The target, a DUF427 domain-containing protein from Pseudomonadota, poses a problem of mixed chemistry. The site sets aromatic rings and small nonpolar groups among acidic and basic side chains, so an antibody Fv must cover the greasy parts without leaving charges buried and unpaired.

Target sequence: MTHTAIWHGKVIAASDRTLEVGGYVYFPRESVQMELLTASARTADDLKCPHGVRFYDLADGGAVSKRAAWSYEAPQPAMKPVDHWIGFWEDVEIK

Starting Fv: VH: QVQLVESGPGRVKPSQTLSLTCTVSGDSISDSYYDLNWIRQPAGKELEWIGRITPSGVASYNPSLKSRVTISVDRSKNEFSLTLNSVTAADTAVYFCGRNNPFIPEGYWGQGTLVTVSS VL: AIQMTQSPSTLSASVGDRVTITCRASQDIGLFLAWYQQKPGKAPKLLIYDASNLYSGVPTRFSGSGSGTEFTLTISSLQPDDFASYYCQQYFRGYTFGRGTKVEIK

Co-folded model of the target and the binder:
Amino acid sequence: MTHTAIWHGKVIAASDRTLEVGGYVYFPRESVQMELLTASARTADDLKCPHGVRFYDLADGGAVSKRAAWSYEAPQPAMKPVDHWIGFWEDVEIK
Amino acid sequence: QVQLVESGPGRVKPSQTLSLTCTVSGDSISDSYYDLNWIRQPAGKELEWIGRITPSGVASYNPSLKSRVTISVDRSKNEFSLTLNSVTAADTAVYFCGRNNPFIPEGYWGQGTLVTVSS
Amino acid sequence: AIQMTQSPSTLSASVGDRVTITCRASQDIGLFLAWYQQKPGKAPKLLIYDASNLYSGVPTRFSGSGSGTEFTLTISSLQPDDFASYYCQQYFRGYTFGRGTKVEIK
């Protein structure tokens, strides 16, 4: 599938190899501007995720969107298709 | 510990707008990563998902209702709301608010509120 | 939209019976299926997520299986507290519920 992720008017990911899983669109890591992503502090709730979720903050200049991206880094079978891919939500627009 | 409570009028006239509010206590919408959902159930019928909204205000809706529904969030009041336009008798149902975490297997639902659409 | 066909619509059973409820999706949903229990006048309660994973605090007599388009909820030995309605729900694309199965006393 073909998608573009737009954050504050900036294209932060674009790929024709996206997957939609569980109502969210996942991008291969190589299609994502990973320099804009910084790993979020892990919470107790994050550690409960059966798929090993890691959240990322998006930051560019003075703009910050906390926990606006994630990746499953120890996925169970349901999330294996998007192992280490990047999902976006919050103020990230998916087209 | 986390509680969700639906509030709004129990009766709405045909062609009018149904408006409901869900108040969340025991956790902050601003600090959460939960999808905030509205679901309804007509008497003796299946549950129907209406839509969801993220804490930042990004909504998605059931395609069958999309033209008539709006969901919004007020993070300062720790509430989220449902507006359904142009109601008919078919919109009579128990309305539940809930939260679902796509990342953690959790499910919290309110107790539900009956909304009757009648003259 | 993904349709969920649940069967049977009503099931009569006795305490101690093994109960099986099935759910069929109109397209492949992988493992993105949940099972809920609902008692009259109450909100549904989550039993099973990701087709087969038991939610915290749910008795082990409940189990789920299946993938793709066909899914099963099993209650190994029905207890008095288990007389309720049961719903499957897909969450692959949007959310769609089955029409429910009412489990009644025989």
């Amino acid at each position: 599938m073909t998608h573009t992720a737009i954050w504050h008017g900036k294209v932060i990911a674009a790929s024709d190899r996206t997957l939609e899983v569980g109502g969210y669109v996942y991008f291969p890591r190589e299609s994502v501007q990973m320099e804009l992503l910084t790993a979020s502090a892990r919470t107790a709730d994050d550690l409960k995720c059966p798929h090993g979720v890691r959240f990322y903050d998006l930051a560019d200049g003075g703009a910050v969107s906390k926990r606006a991206a994630w990746s499953y880094e120890a996925p169970q079978p349901a999330m294996k298709p998007v192992d280490h891919w990047i999902g976006f939500w919050e103020d990230v627009e998916i087209k | 510990q986390v509680q969700l409570v639906e509030s709004g009028p129990g009766r709405v006239k045909p062609s009018q707008t149904l408006s409901l509010t869900c108040t969340v206590s025991g956790d902050s919408i601003s600090d959460s990563y939960y999808d905030l959902n509205w679901i309804r159930q007509p008497a003796g019928k299946e549950l129907e998902w209406i839509g969801r909204i993220t804490p930042s205000g990004v909504a998605s809706y059931n395609p069958s209702l999309k033209s008539r529904v709006t969901i919004s969030v007020d993070r300062s009041k720790n509430e989220f709301s449902l507006t359904l336009n142009s109601v008919t008798a078919a919109d009579t149902a128990v309305y539940f608010c809930g939260r679902n975490n796509p990342f953690i297997p959790e499910g919290y639902w309110g107790q539900g509120t009956l909304v009757t659409v009648s003259s | 939209a993904i349709q969920m066909t649940q069967s049977p619509s009503t099931l009569s059973a006795s305490v101690g019976d093994r109960v099986t409820i099935t759910c069929r999706a109109s397209q492949d949903i992988g493992l993105f299926l949940a099972w809920y229990q609902q008692k009259p006048g109450k909100a549904p309660k989550l039993l099973i997520y990701d087709a087969s994973n038991l939610y915290s605090g749910v008795p082990t007599r409940f189990s789920g299986s299946g993938s793709g388009t066909e899914f099963t909820l099993t209650i190994s030995s029905l207890q008095p507290d288990d007389f309720a309605s049961y719903y499957c729900q897909q969450y692959f694309r949007g959310y769609t519920f089955g029409r429910g199965t009412k489990v009644e006393i025989k």

Binder residues carry H: for the heavy chain or L: for the light, numbered sequentially along each chain rather than by an antibody scheme. Target residues have no prefix. Every structure and outcome here is computed, and none has been checked by experiment. Each variant is built on the reference, the best design so far, initially the starting Fv.

## Variant 1

Problem: How does L:L31I + L:F92T, placing β-branched residues in CDR-L1 and CDR-L3, compare with the start?

Solution: It ranks lower and is dropped. In the reference, L:L31 rests against P77 and A78, and L:F92 makes a backbone-to-backbone hydrogen bond with G22. Threonine keeps those backbone atoms, but branching might shift either loop. The variant has no reliable pose in which to check this.

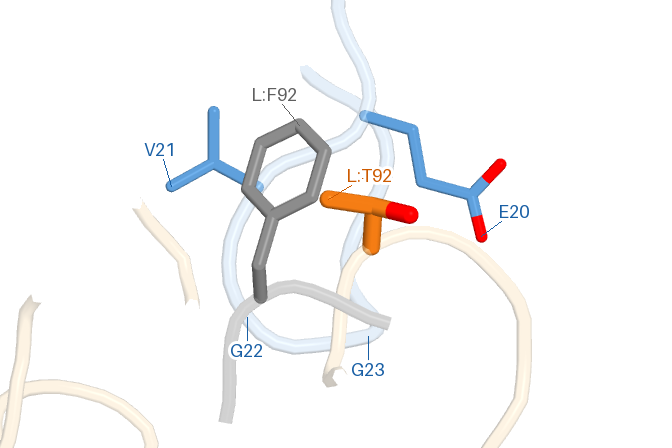
L:F92T near E20, V21, G22 and G23, with the old side chain gray, the new one orange and target residues blue. Dashes in these pictures mark polar contacts in a single prediction; a bond that most other predictions lack is treated as absent in the text.

## Variant 2

Problem: What follows when H:D35G + H:R52Y removes charges from CDR-H1 and CDR-H2?

Solution: The pair scores below the reference. Both original residues meet Y24, H:D35 by a hydrogen bond and H:R52 by packing. Glycine cannot supply that side-chain bond, and tyrosine is stiffer than arginine. Either could matter, since the new placement is uncertain.

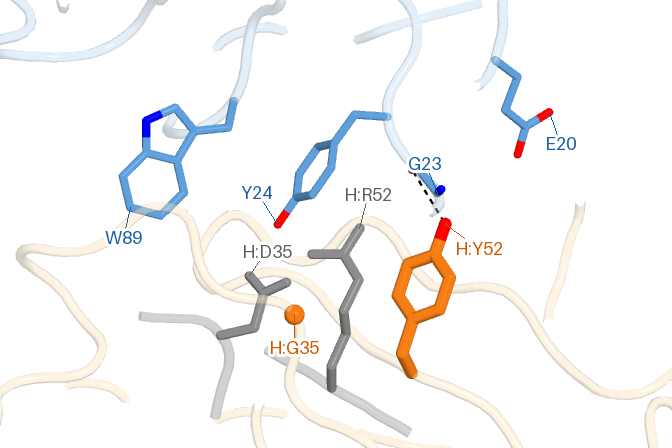
H:D35G + H:R52Y with E20, G23, Y24 and W89.

## Variant 3

Problem: H:S56T + L:R93K keeps a hydroxyl in CDR-H2 and a positive charge in CDR-L3. What is the effect?

Solution: It is expected to reduce affinity. In the reference, H:S56 hydrogen-bonds to E90 through side chain and backbone, while L:R93 packs and forms a salt bridge with E20. Similar groups may still differ in geometry, though no trustworthy pose emerges to show how.

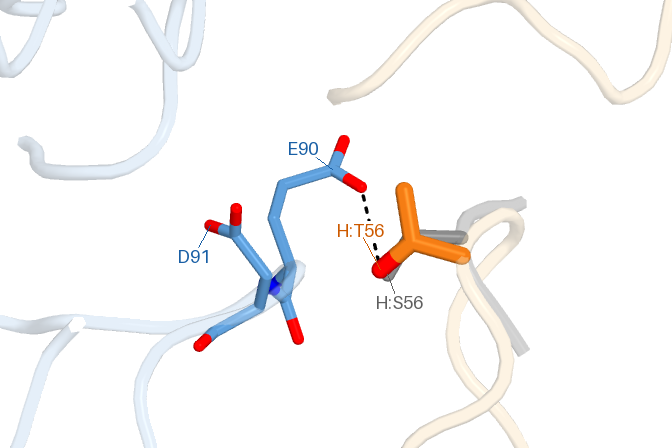
H:S56T beside E90 and D91.

## Variant 4

Problem: How does CDR-H3 respond to the smaller side chains of H:P102A + H:F103T?

Solution: The variant ranks lower. H:P102 normally touches Y24, and H:F103 sits among V53, F55, W70 and Y72. Threonine would probably underfill this hydrophobic pocket, and alanine may loosen the loop. The model cannot place the variant with confidence.

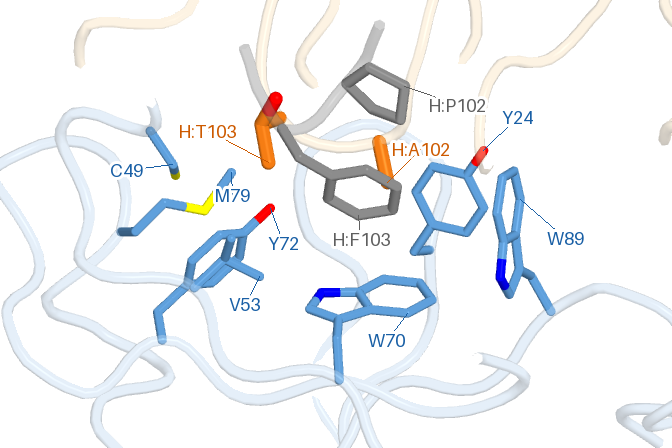
H:P102A + H:F103T, laid onto the reference pose, with Y24, V53, W70, Y72 and W89.

## Variant 5

Problem: What does L:R93S do alone in CDR-L3?

Solution: It scores below the reference. Serine is too short and neutral to reproduce the salt bridge to E20, and the docking becomes uncertain. The starting design appears to lean on this arginine.

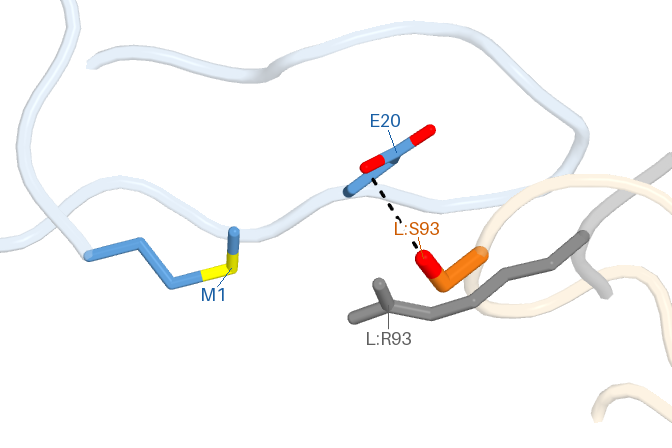
L:R93S near M1 and E20.

## Variant 6

Problem: H:Y33D + L:D50V adds an acid to CDR-H1 and removes one from CDR-L2. Where does it rank?

Solution: It ranks lower, with no dependable pose. H:Y33 lies against D45, F55 and W89, so aspartate would give up ring packing and bring like charges together. L:D50 touches A78 and hydrogen-bonds to H51, a bond valine's side chain cannot make. Both costs are plausible.

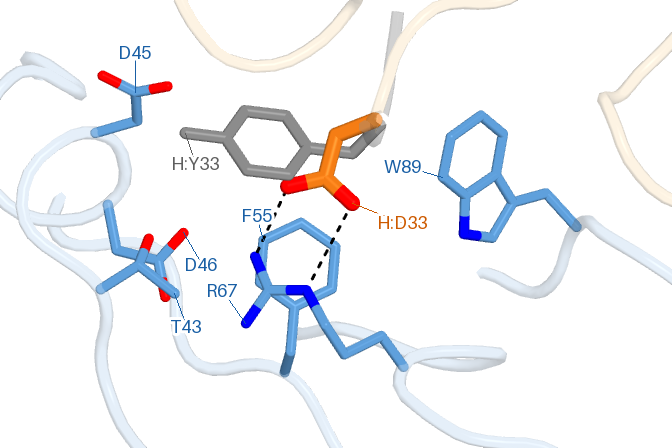
H:Y33D with D45, D46, F55, R67 and W89.

## Variant 7

Problem: What happens when H:R52Y + L:R93E replaces arginines in both chains?

Solution: The combination is expected to reduce affinity. Glutamate would face its own charge at E20, where arginine forms a salt bridge, and tyrosine may disturb the packing of H:R52 on Y24. With the pose unresolved, neither change can be singled out.

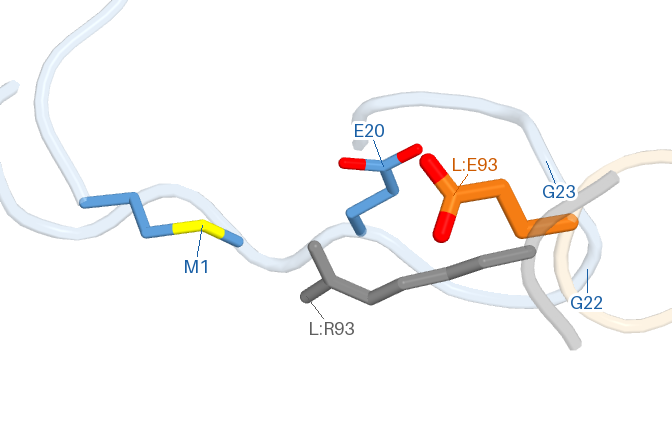
L:R93E, superimposed on the reference pose, with M1, E20, G22 and G23.

## Variant 8

Problem: How do the larger side chains of H:T54M + L:L31Y fare in CDR-H2 and CDR-L1?

Solution: They score below the reference. H:T54 packs against W89, and L:L31 against P77 and A78. Extra bulk might crowd either contact, but the predicted complex is too uncertain to tell.

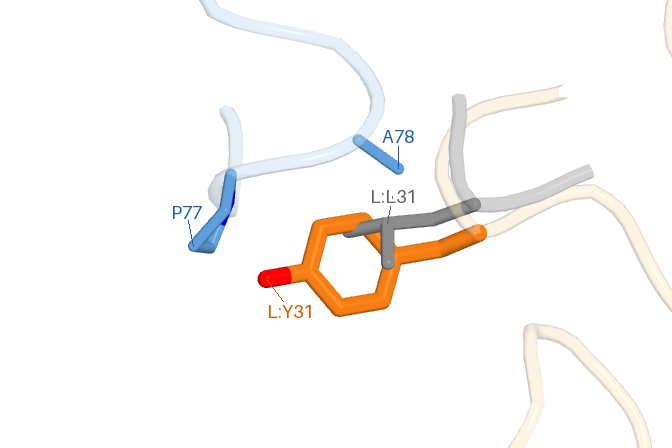
L:L31Y beside P77 and A78.

## Variant 9

Problem: What comes of H:P102L, which opens the proline ring in CDR-H3?

Solution: It ranks about level, so the reference stays. Leucine keeps the Y24 contact and reaches F55 and W70, while its backbone hydrogen-bonds to Y72. H:S32 also meets W89. However, H:V58 and the backbone of H:S56 lose their hold on E90, and H:D31 approaches the like-charged D45. Gains and losses seem to cancel.

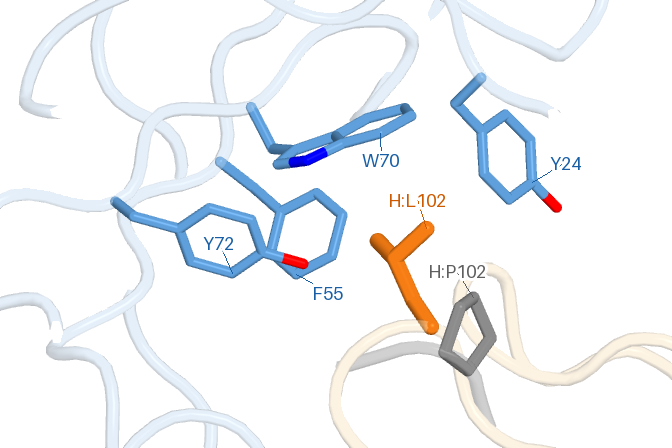
H:P102L among Y24, F55, W70 and Y72.

## Variant 10

Problem: What is the effect of L:L31N, a polar residue of similar size in CDR-L1?

Solution: It is expected to reduce affinity, and the pose is no longer convincing. The side chains of P77 and A78 offer leucine a nonpolar surface but give an amide no partner. Isoleucine and tyrosine also appear in lower-ranked variants, though never alone, so shape may count too.

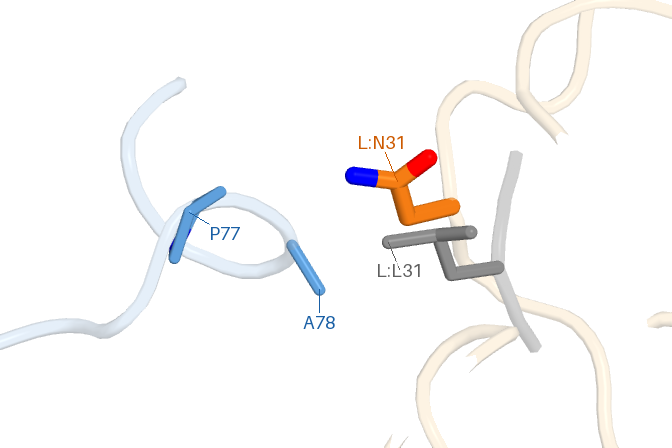
L:L31N next to P77 and A78.

## Variant 11

Problem: How does L:D50Y, exchanging an acid for a ring in CDR-L2, compare?

Solution: It scores below the reference. The compact aspartate fits against A78 while bonding to H51. Tyrosine may be too large for that spot, although its contacts cannot be modelled reliably.

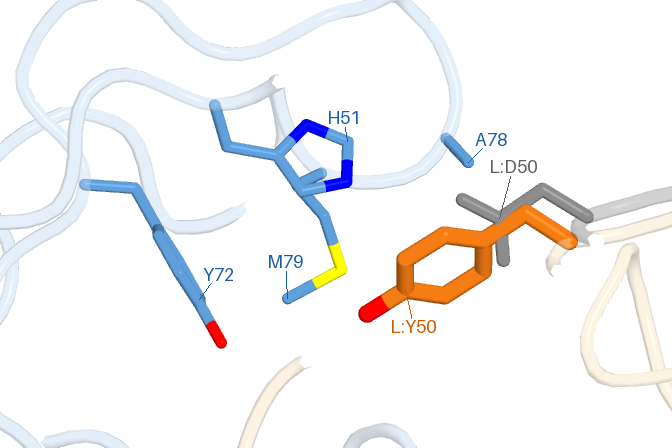
L:D50Y with H51, Y72, A78 and M79.

## Variant 12

Problem: What does H:L36W, a bulky aromatic in CDR-H1, do?

Solution: It ranks far higher and becomes the reference. Neither leucine nor tryptophan touches the target consistently, so direct contact does not explain the result. Nearby, H:S32 gains packing and a backbone hydrogen bond with R67, and H:Y33 trades W89 for D46. Tryptophan may reposition or steady the loop from within the antibody.

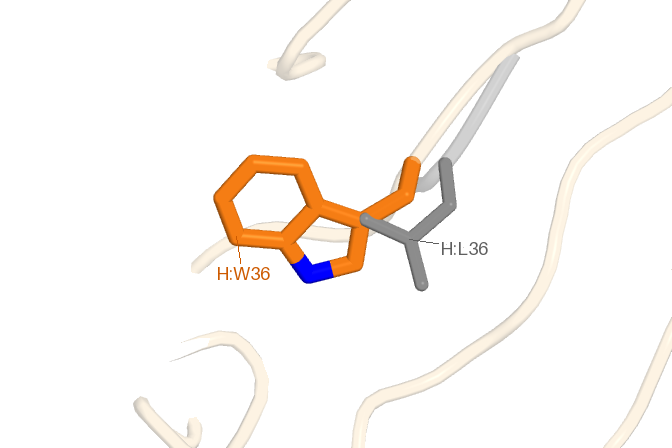
H:L36W, with no target residue close enough to be drawn.

## Variant 13

Problem: H:T54R + L:F32I adds a charge to CDR-H2 and removes a ring from CDR-L1. What results?

Solution: The pair is expected to enhance affinity and is carried forward. H:T54 packs on W89 and, in this reference, also touches and hydrogen-bonds to E90. Arginine keeps W89 and forms a salt bridge with E90. L:I32 retains the phenylalanine's contacts with V21 and A78 but loses M79.

Elsewhere, H:P102 reaches W89, H:S32 now holds R67 only by a side-chain hydrogen bond, and H:R52 loses a bond to the G22 backbone. The charge pairing is an attractive explanation, but the changes arrive together.

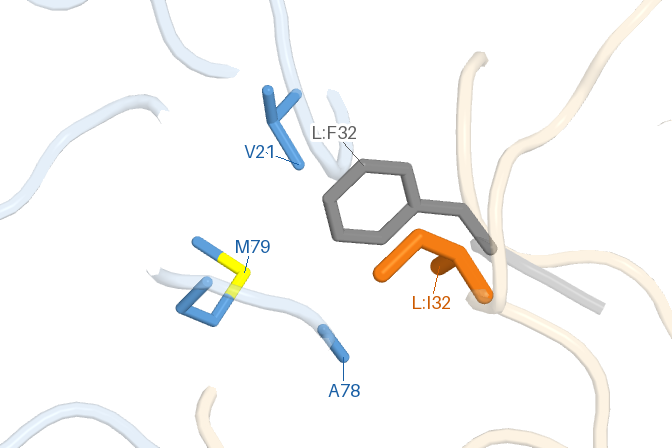
L:F32I beside V21, A78 and M79.

## Variant 14

Problem: How does L:R93S fare on the present reference?

Solution: It scores about the same and is not kept. Serine only grazes E20, so the salt bridge disappears. H:Y33 gains hydrogen bonds to D46 and H:F103 gains packing on W70, while H:S32 leaves R67, H:P102 leaves W89 and H:I104 leaves P50. The same change ranks lower on the starting Fv, suggesting that the revised interface depends less on E20.

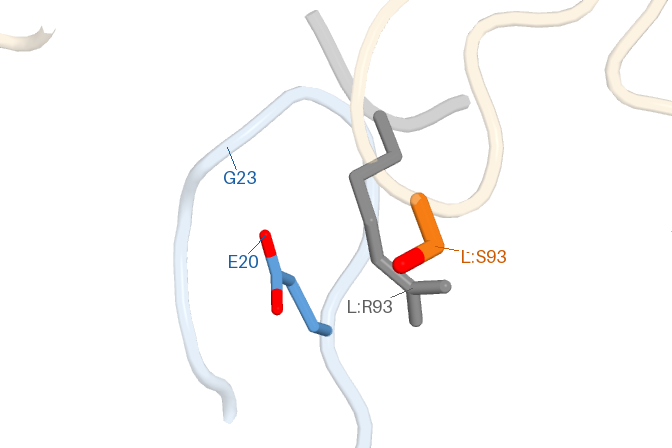
L:R93S near E20 and G23.

## Variant 15

Problem: What happens with H:R54M, which keeps a long CDR-H2 side chain but makes it neutral?

Solution: It ranks lower. Methionine still packs on W89 but cannot form the salt bridge to E90. H:S56 shifts its E90 hydrogen bonding to backbone atoms, H:Y33 meets R67 as H:S32 lets go, and H:D31 moves away from D45. Since the W89 contact survives, arginine's charged tip probably makes the difference.

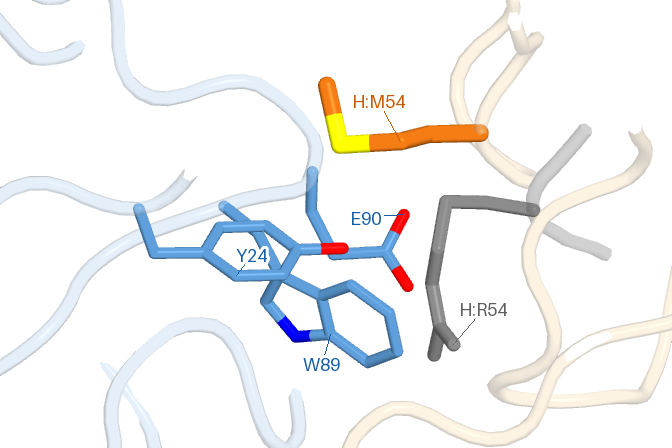
H:R54M with Y24, W89 and E90.

## Variant 16

Problem: How does H:S32R + H:P55A, adding a charge to CDR-H1 and removing a proline from CDR-H2, compare?

Solution: It scores above the reference and replaces it. Where serine hydrogen-bonds to R67, H:R32 bonds to the K66 backbone and forms a salt bridge with E90, despite lying near the positive R67. Neither proline nor alanine at H:55 makes a lasting target contact.

H:Y33 leaves D45, regains W89 and hydrogen-bonds to R67. H:R54 bonds to Y24, H:R52 loses its Y24 packing, and H:D31 no longer sits close to D45. The new arginine may drive this rearrangement, but alanine could contribute through loop flexibility.

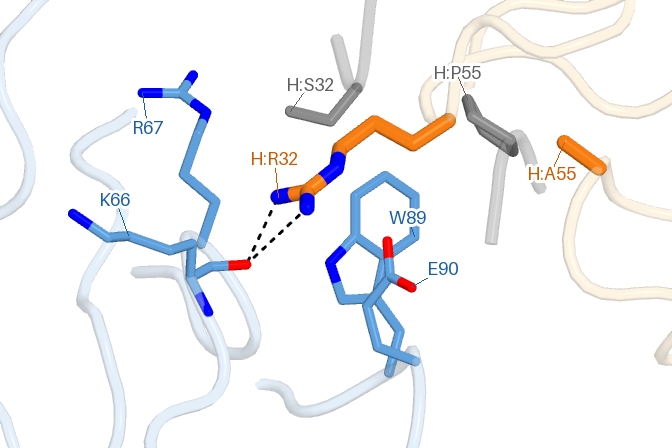
H:S32R + H:P55A with K66, R67, W89 and E90.

## Variant 17

Problem: What do the tyrosines of L:D50Y + L:R93Y do in the light chain?

Solution: They are expected to reduce affinity sharply, and no credible pose is found. L:D50 now only packs on A78, so crowding seems likelier than a lost H51 bond. L:Y93 also forfeits the E20 salt bridge, but serine's level result suggests that this loss alone need not be costly.

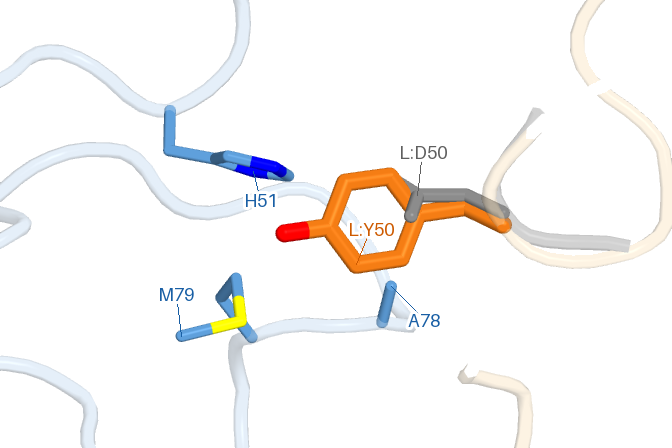
L:D50Y, laid onto the reference pose, with H51, A78 and M79.

## Variant 18

Problem: H:F103Y + L:F92G adds a hydroxyl in CDR-H3 and removes a side chain in CDR-L3. What follows?

Solution: The variant ranks far lower, and its placement is unreliable. H:F103 is surrounded by V53, F55, W70, Y72 and W89, where a hydroxyl might be buried without a partner. Glycine removes the packing of L:F92 on V21 and may loosen the backbone that bonds to G22. Their separate costs are unknown.

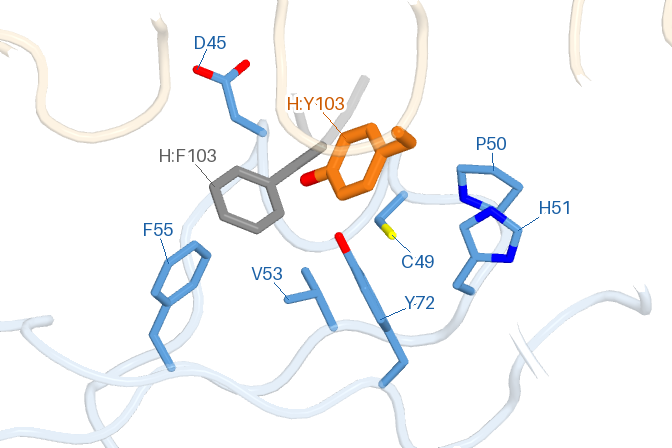
H:F103Y with D45, P50, H51, V53, F55 and Y72.

## What the target asks for

The best design is variant 16, which carries H:S32R + H:L36W + H:T54R + H:P55A + L:F32I. It ranks far higher than the start and has a confidently predicted interface.

Final Fv: VH: QVQLVESGPGRVKPSQTLSLTCTVSGDSISDRYYDWNWIRQPAGKELEWIGRIRASGVASYNPSLKSRVTISVDRSKNEFSLTLNSVTAADTAVYFCGRNNPFIPEGYWGQGTLVTVSS VL: AIQMTQSPSTLSASVGDRVTITCRASQDIGLILAWYQQKPGKAPKLLIYDASNLYSGVPTRFSGSGSGTEFTLTISSLQPDDFASYYCQQYFRGYTFGRGTKVEIK

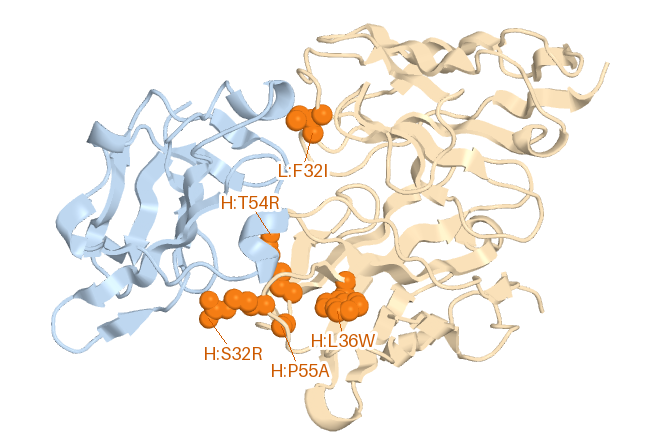
The final complex, with the target pale blue, the binder pale orange and side chains that differ from the start as orange spheres.

The predictions favor an aromatic centre: H:F103 in the pocket of V53, F55, W70, Y72 and W89, with H:Y33 against F55 and W89. Proline or leucine serves at H:102 beside Y24. Tryptophan is favored at H:36, apparently for indirect support.

At the rim, the favored design has arginines at H:32, paired with E90, and H:54, which ends up packing and hydrogen-bonding with Y24. Its light chain lays nonpolar L:L31, L:I32 and L:F92 over P77, A78 and V21, and keeps the backbone bond to G22. L:R93 pairs with E20, though its value depends on the rest of the interface.

Single changes argue against asparagine at L:31, tyrosine at L:50 and methionine in place of H:R54. Paired changes suggest, less firmly, avoiding acids opposite D45 or E20, small residues at L:92, and smaller or more polar replacements for H:F103.